# Interface mutations in a nanobody designed against a bacterial GFA family protein

The starting design was a nanobody (VHH) that sat with all three complementarity-determining regions (CDRs) against one patch of its target, a bacterial GFA family protein. All structures and binding outcomes described here were predicted computationally, not measured.

Target sequence: MSAERVYRGGCHCGRIVFEAQGVLDRVYVCNCSICSKKGYVHWLVPAHAFRLLTPIADVATYCFNTGEAKHHFCRVCGTAPFHMPRGWPGYVDVNVRCLEGVDRGQFTVEYFDGRHWEASIESFAARRREAAN

Starting nanobody sequence: QVQLQESGGGLVQPGGSLRLSCAASGFIDENYRMSWVRQAPGEGREWVSSIWAAFDITYYADSVKGRFTIARDNVKNTLYLLMDSLKSDDTAVYYCARELLKNNYDSWGQGTQVTVSS

The predicted pose of the binder on its target:
Amino acid sequence: MSAERVYRGGCHCGRIVFEAQGVLDRVYVCNCSICSKKGYVHWLVPAHAFRLLTPIADVATYCFNTGEAKHHFCRVCGTAPFHMPRGWPGYVDVNVRCLEGVDRGQFTVEYFDGRHWEASIESFAARRREAAN
Amino acid sequence: QVQLQESGGGLVQPGGSLRLSCAASGFIDENYRMSWVRQAPGEGREWVSSIWAAFDITYYADSVKGRFTIARDNVKNTLYLLMDSLKSDDTAVYYCARELLKNNYDSWGQGTQVTVSS
């Protein structure tokens, strides 16, 4: 069904463009306060498989929760194409809604209870390790 | 095009420290991850550490976590690797490199030898 690809994505106005390489088959949605307001569909990509193609100066950052939660967005159009998740320090969290050429039927959506982050993250990480085998 | 030159290697006793430097002769876009990669005699290249200046993020191989520190001086256009608590297994030629996707590298330095022996 899904094969490894290089996906191109970015913000609405085009000032932010990135590439992310991987298999787009498992994504998640999160009910935490910021994710629910933004409507993110999350795809975790290893950092070495992600490259920002446009100047970092067009990327604004919203920091909260002791500064460890860094949410990136276009400083002009407000689109949030990716961020650096605190629970996955080797990963970039890509917003699937910002990818080009994505088929709606190509991936499985998992639900993550981000309102109870500390209780949820251990179970979620364990499920991902099992799937990697 | 970027030219990279490593320095700071040498002979050190186990438990000792070294600081490696990597000078760049051209502009390095902060969107690129800059990496240290090492190669021991008769072995393949092993990734050691990376820095992603655009996002102020550093990464370390498990074998060096807590002992090595990567840093970048954007004014001097220089990458550093601070190595503490060196072990004989750290003996290798150390290269700095500009990372492309998935551990592909498009620019390399000439390397600097680190030898850890009693």

Residues were numbered sequentially along each chain, not by an antibody scheme. The site centred on the target segment from Ala47 to Ile56, which ran from a loop through a strand and a second loop into a helix. In CDR1, Arg33 hydrogen-bonded to the backbone of target Ala47, His48 and Phe50, Asn31 did so to that of target Leu52 and Thr54, and Glu30 rested on target Ile56. In CDR2, Trp52, Ala54, Phe55, Ile57 and Tyr59 covered a largely hydrophobic surface. In CDR3, Leu101 lay over target Ala49, Phe50 and Arg51, while Lys102 formed a salt bridge with target Glu4.

Each mutant was made from, and compared with, the best design up to that point, termed the baseline.

## 1. Positions 101 and 103

With threonine in place of Leu101 and tyrosine in place of Asn103, the nanobody ranked far lower than the starting design. Leu101 had covered target Ala49, Phe50 and Arg51, whereas Asn103 had only grazed target His48. The mutant could not be placed reliably on the target. Loss of the leucine's nonpolar surface was a plausible cause, but the effects of the two CDR3 mutations could not be separated.

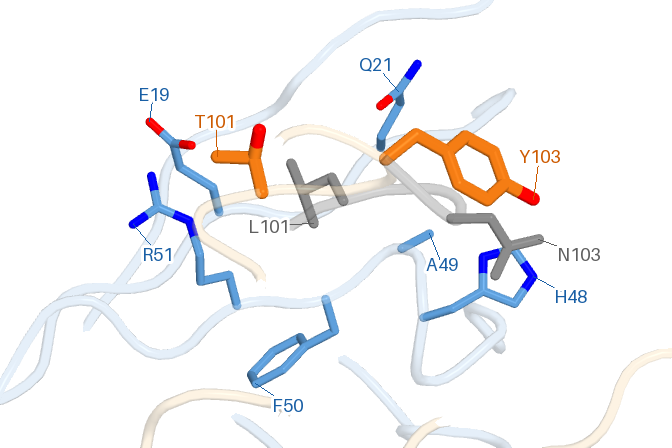
Threonine in place of Leu101 and tyrosine in place of Asn103 near target His48 to Arg51, with old side chains in gray, new ones in orange and target residues in blue. Throughout, dashed lines are the polar contacts of just the one model drawn; the text follows the consensus of the predictions, so the two can differ.

## 2. Position 101

Serine in place of Leu101, on its own, was predicted to weaken binding greatly. No dependable binding mode emerged. The small, polar serine probably could not replace leucine's packing on target Ala49, Phe50 and Arg51.

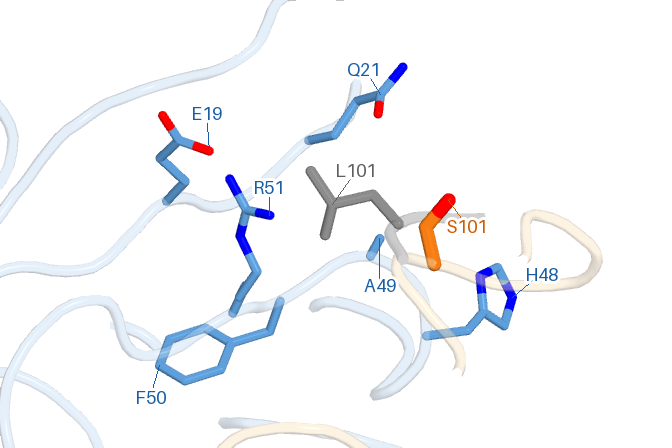
Serine in place of Leu101, overlaid on the baseline pose beside target Ala49, Phe50 and Arg51.

## 3. Positions 33 and 101

A mutant combining leucine in place of Arg33 with serine in place of Leu101 underperformed severely in silico. Its position on the target was again uncertain. A leucine side chain cannot donate the hydrogen bonds that Arg33 had made to the target backbone, but because the serine had been very damaging alone, the cost of that loss remained unknown.

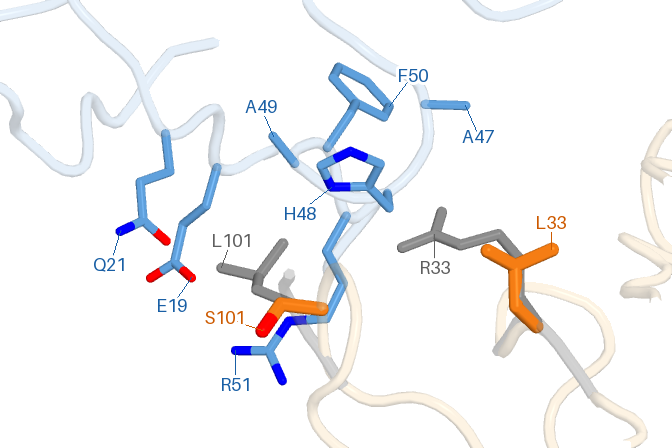
Leucine in place of Arg33 and serine in place of Leu101, overlaid on the baseline pose near target Ala47 to Arg51.

## 4. Position 101

Tryptophan in place of Leu101 was predicted to be beneficial, and this mutant became the baseline. The indole kept the contacts with target Ala49, Phe50 and Arg51 and extended to target Val6, Glu19 and Ala20. Nearby, binder Lys102 gained a hydrogen bond to target Gln21, and binder Asn103 settled against target His48. The broader packing apparently outweighed the loss of the salt bridge to target Glu4 and of binder Arg33's contacts with target His48.

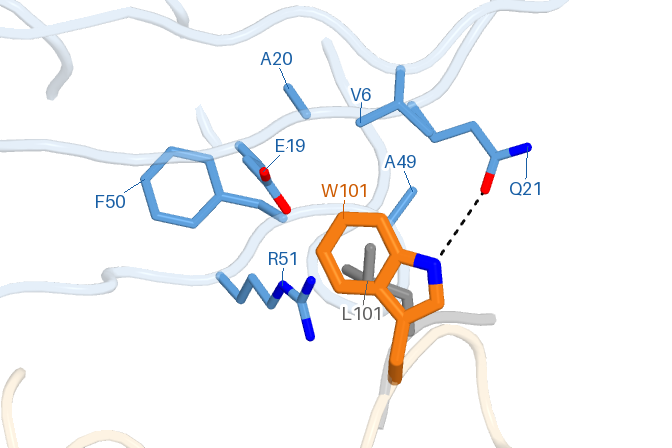
Tryptophan in place of Leu101, with target Val6, Glu19, Ala20, Ala49, Phe50 and Arg51.

## 5. Position 33

The modelled interaction got stronger with lysine in place of Arg33, and the mutation was carried forward with Trp101. Lysine preserved both the positive charge and the hydrogen bonds to the backbone of target Ala47 and Phe50. Binder Tyr59 and Lys102 now contacted target His48, while the hydrogen bonds to target Thr54 and Gln21 were lost, as was binder Trp52's contact with target Val92. The slimmer side chain may have let its neighbours close in around the histidine.

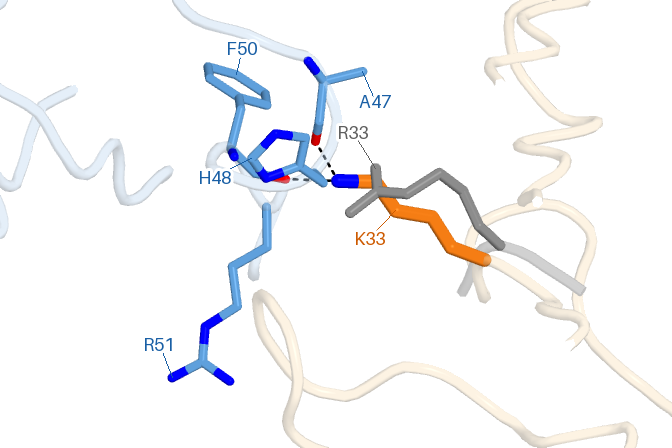
Lysine in place of Arg33, with target Ala47, His48, Phe50 and Arg51.

## 6. Position 55

Histidine in place of Phe55 was predicted to be strongly deleterious. This CDR2 phenylalanine had nestled among target Leu52, Ile56, His72, Phe82 and Met84, and without it no well-defined complex was obtained. Although aromatic, histidine is smaller and more polar, which probably suited this mostly hydrophobic patch poorly.

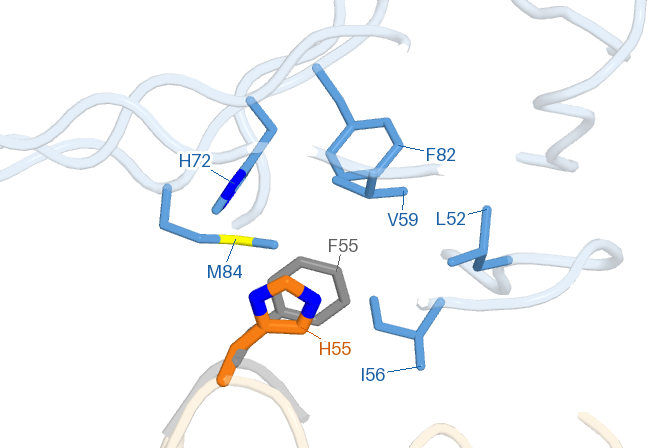
Histidine in place of Phe55, overlaid on the baseline pose among target Leu52, Ile56, His72, Phe82 and Met84.

## 7. Position 59

The mutant with histidine in place of Tyr59 ranked lower than the baseline. The CDR2 tyrosine had rested on target Ala47 and His48, whereas histidine only brushed target His48 and Gly90. Binder Ile57 picked up a contact with target Ala47, apparently too little to offset the reduced packing.

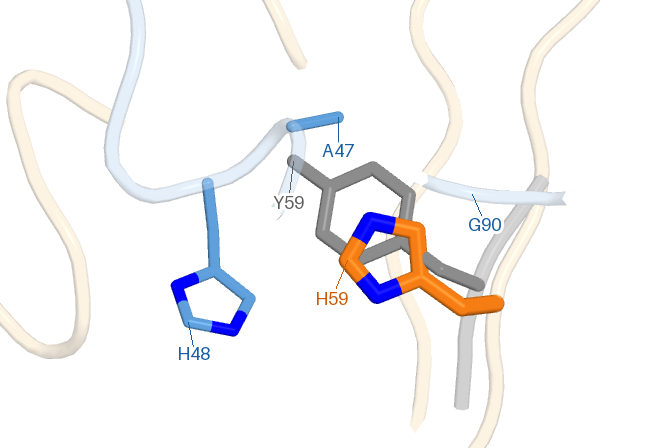
Histidine in place of Tyr59, with target Ala47, His48 and Gly90.

## 8. Position 101

Glutamate in place of Trp101 was predicted to weaken binding. Tryptophan's wide footprint, spanning target Val6, Glu19 to Gln21 and Ala49 to Arg51, shrank to a marginal contact with Arg51. No salt bridge formed despite the opposite charges, and new contacts from binder Trp52 to target Leu52 and from binder Phe55 to target Val59 did not make up the difference. The position appeared to reward packing area more than negative charge.

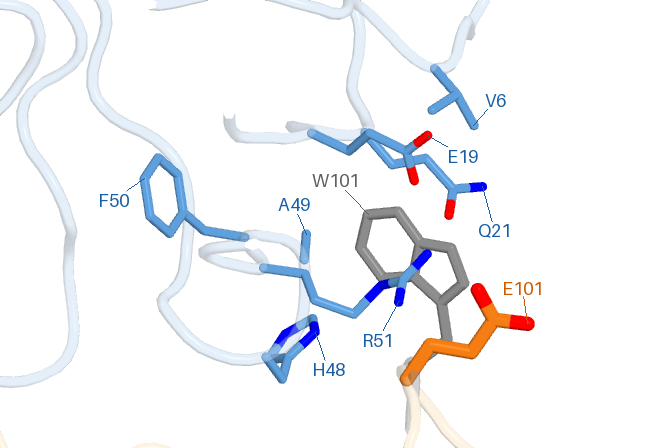
Glutamate in place of Trp101, with target Val6, Glu19, Gln21 and His48 to Arg51.

## 9. Position 31

With tryptophan in place of Asn31, the modelled interaction became much weaker. The CDR1 asparagine had lain against target Leu52 and hydrogen-bonded to its backbone. The mutant had no trustworthy placement, possibly because the bulky indole could not reproduce that close polar contact.

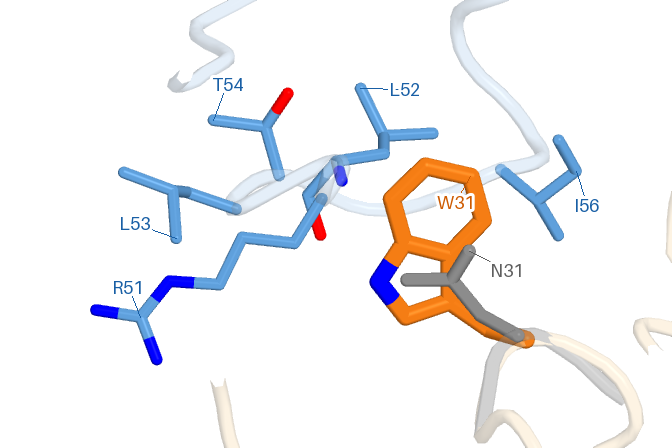
Tryptophan in place of Asn31, overlaid on the baseline pose near target Leu52, Leu53 and Thr54.

## 10. Position 55

Arginine in place of Phe55 ranked far below the baseline. No convincing arrangement replaced the one in which the phenyl ring met target Leu52, Ile56, His72, Phe82 and Met84. Burying a charge there would be costly, and together with the histidine result this suggested a need for a nonpolar side chain.

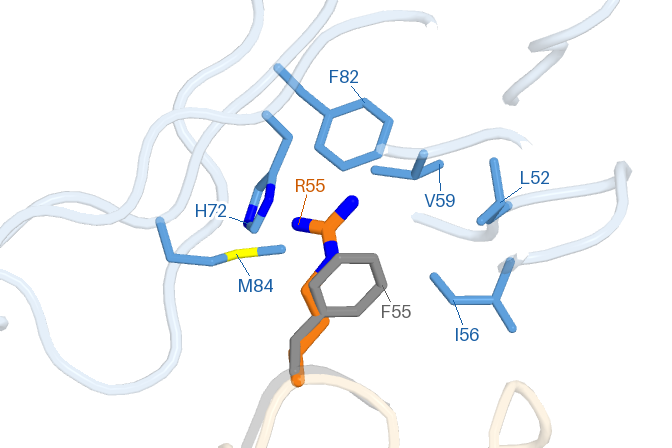
Arginine in place of Phe55, overlaid on the baseline pose among target Leu52, Ile56, His72, Phe82 and Met84.

## 11. Positions 52 and 59

A CDR2 mutant with tyrosine in place of Trp52 and isoleucine in place of Tyr59 outperformed the baseline in silico, and both mutations were retained. Tyr52 kept the contact with target Phe50, gave up that with target Met84 and added a hydrogen bond to the backbone of target Leu52. Ile59 stayed against target His48 but no longer reached target Ala47.

Binder Asn31 shifted its hydrogen bond from the backbone of target Leu52 to that of Thr54, framework Trp47 met target His48, and binder Phe55 gained contact with target Phe50. Fuller hydrogen bonding along the target backbone may have contributed, although neither mutation was tested alone.

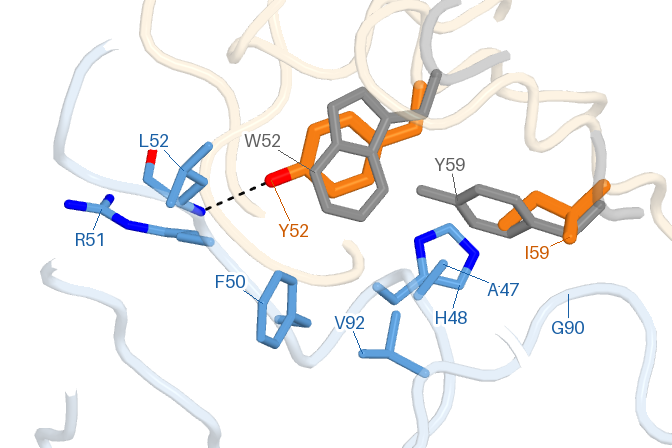
Tyrosine in place of Trp52 and isoleucine in place of Tyr59, with target Ala47, His48, Phe50 and Leu52.

## 12. Position 31

Isoleucine in place of Asn31 was predicted to be highly deleterious. The asparagine had touched target Leu52 while bonding to the backbone of target Thr54, and the mutant's binding mode was unresolved. A branched hydrocarbon side chain cannot make that hydrogen bond, which was a likely reason.

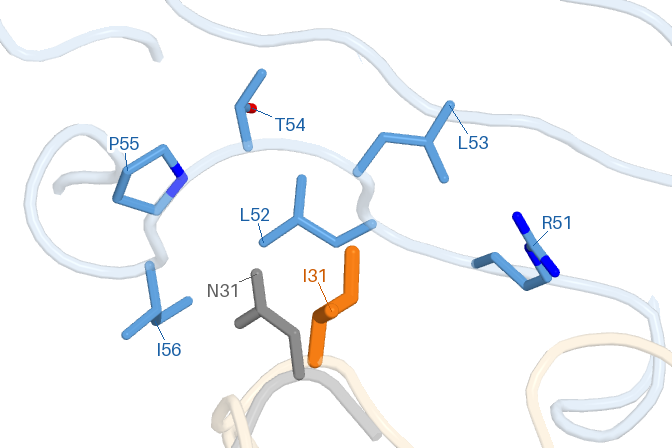
Isoleucine in place of Asn31, overlaid on the baseline pose near target Leu52, Thr54 and Pro55.

## 13. Positions 30 and 50

Together, arginine in place of Glu30 and aspartate in place of Ser50 made the modelled interaction far weaker. Glu30 in CDR1 had leaned on target Ile56, and Ser50 in CDR2 had skimmed target His48, but neither replacement held a consistent target contact. Binder Trp47 and Ile59 also lost their packing on His48, and binder Glu99 lost its hydrogen bond to it. The new carboxylate may have disturbed this cluster, though the arginine's share was not isolated.

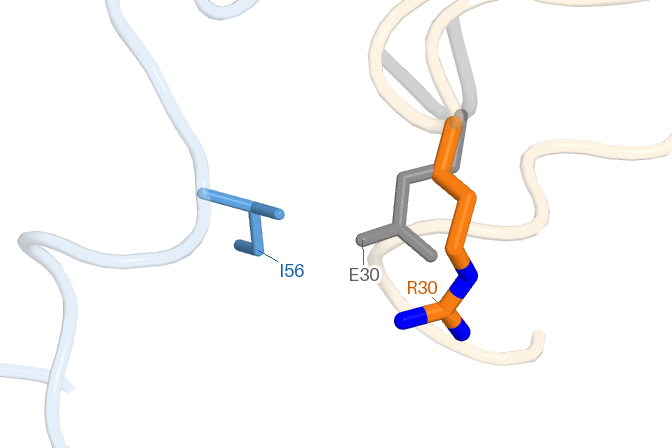
Arginine in place of Glu30, with target Ile56.

## 14. Position 102

Tyrosine in place of Lys102 underperformed in silico. Both residues lay against target His48 from CDR3, so the contacts did not explain the decline.

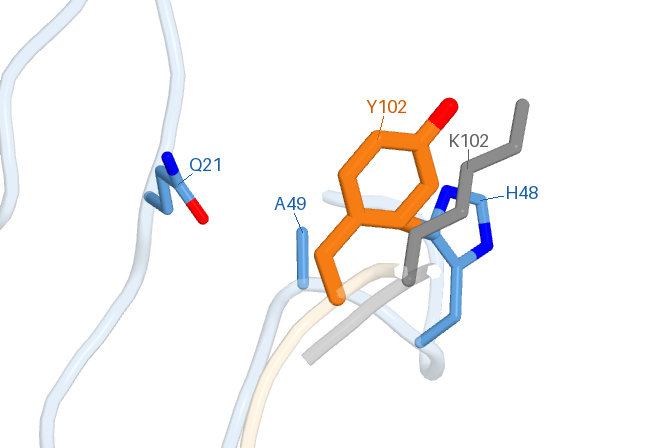
Tyrosine in place of Lys102, with target Gln21, His48 and Ala49.

## 15. Position 31

The nanobody with tyrosine in place of Asn31 ranked much lower. The ring lay on target Thr54 and Pro55, but the contact with target Leu52 and the hydrogen bond to the Thr54 backbone were gone. As with tryptophan and isoleucine, added nonpolar surface seemed a poor substitute for a compact amide bonded to the target backbone.

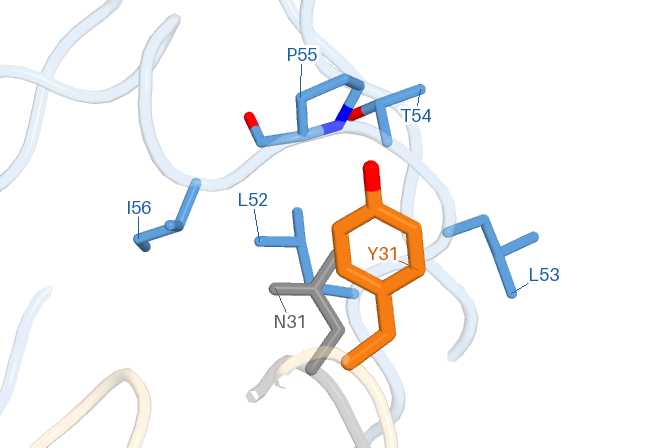
Tyrosine in place of Asn31, with target Leu52, Thr54 and Pro55.

## 16. Position 99

Leucine in place of Glu99 was predicted to weaken binding sharply. The CDR3 glutamate had hydrogen-bonded to target His48, which leucine could only rest against. Binder Lys33 also lost its bond to the backbone of target Ala47, and binder Ile59 lost contact with His48, suggesting that the carboxylate had helped to organise this part of the interface.

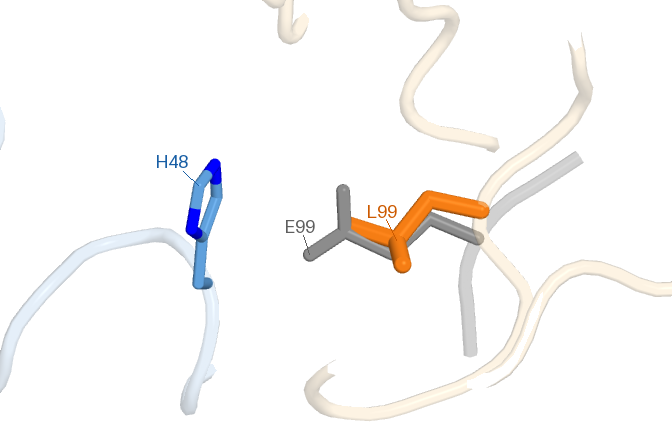
Leucine in place of Glu99, with target His48.

## The final design and the target's preferences

The best design was mutant 11, which carried lysine in place of Arg33, tyrosine in place of Trp52, isoleucine in place of Tyr59 and tryptophan in place of Leu101. It ranked far higher than the starting design, and its interface was predicted with moderate confidence.

Final nanobody sequence: QVQLQESGGGLVQPGGSLRLSCAASGFIDENYKMSWVRQAPGEGREWVSSIYAAFDITIYADSVKGRFTIARDNVKNTLYLLMDSLKSDDTAVYYCARELWKNNYDSWGQGTQVTVSS

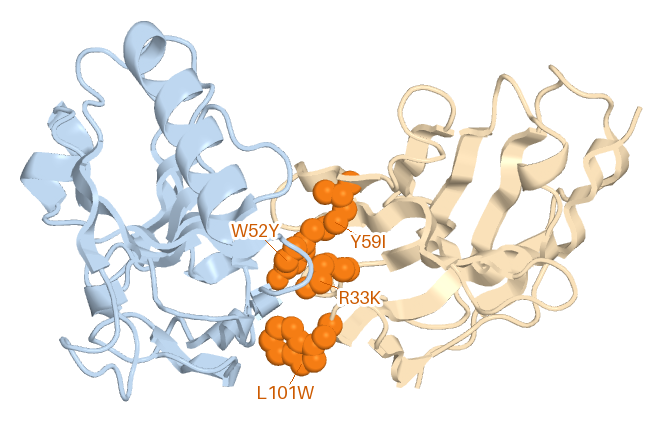
The whole final complex, with the target in pale blue, the nanobody in pale orange and the side chains that differ from the start as orange spheres.

The predictions favored two large, hydrophobic aromatic anchors on the binder: Phe55 in the patch formed by target Leu52, Ile56, Phe82 and Met84, and Trp101 reaching from target Phe50 and Arg51 to Val6 and Glu19. They also favored side chains able to hydrogen-bond to the target backbone, namely a compact asparagine at 31, lysine over arginine at 33, and tyrosine at 52, the last supported only in combination with isoleucine at 59. Around target His48, they favored a hydrogen-bonding glutamate at binder position 99, accompanied by packing from Trp47, Ile59 and Lys102.

The changes to avoid, on these predictions, were serine or glutamate at 101, polar or charged residues at 55, bulky or hydrophobic residues at 31, histidine at 59, leucine at 99, tyrosine at 102, and the pairing of arginine at 30 with aspartate at 50.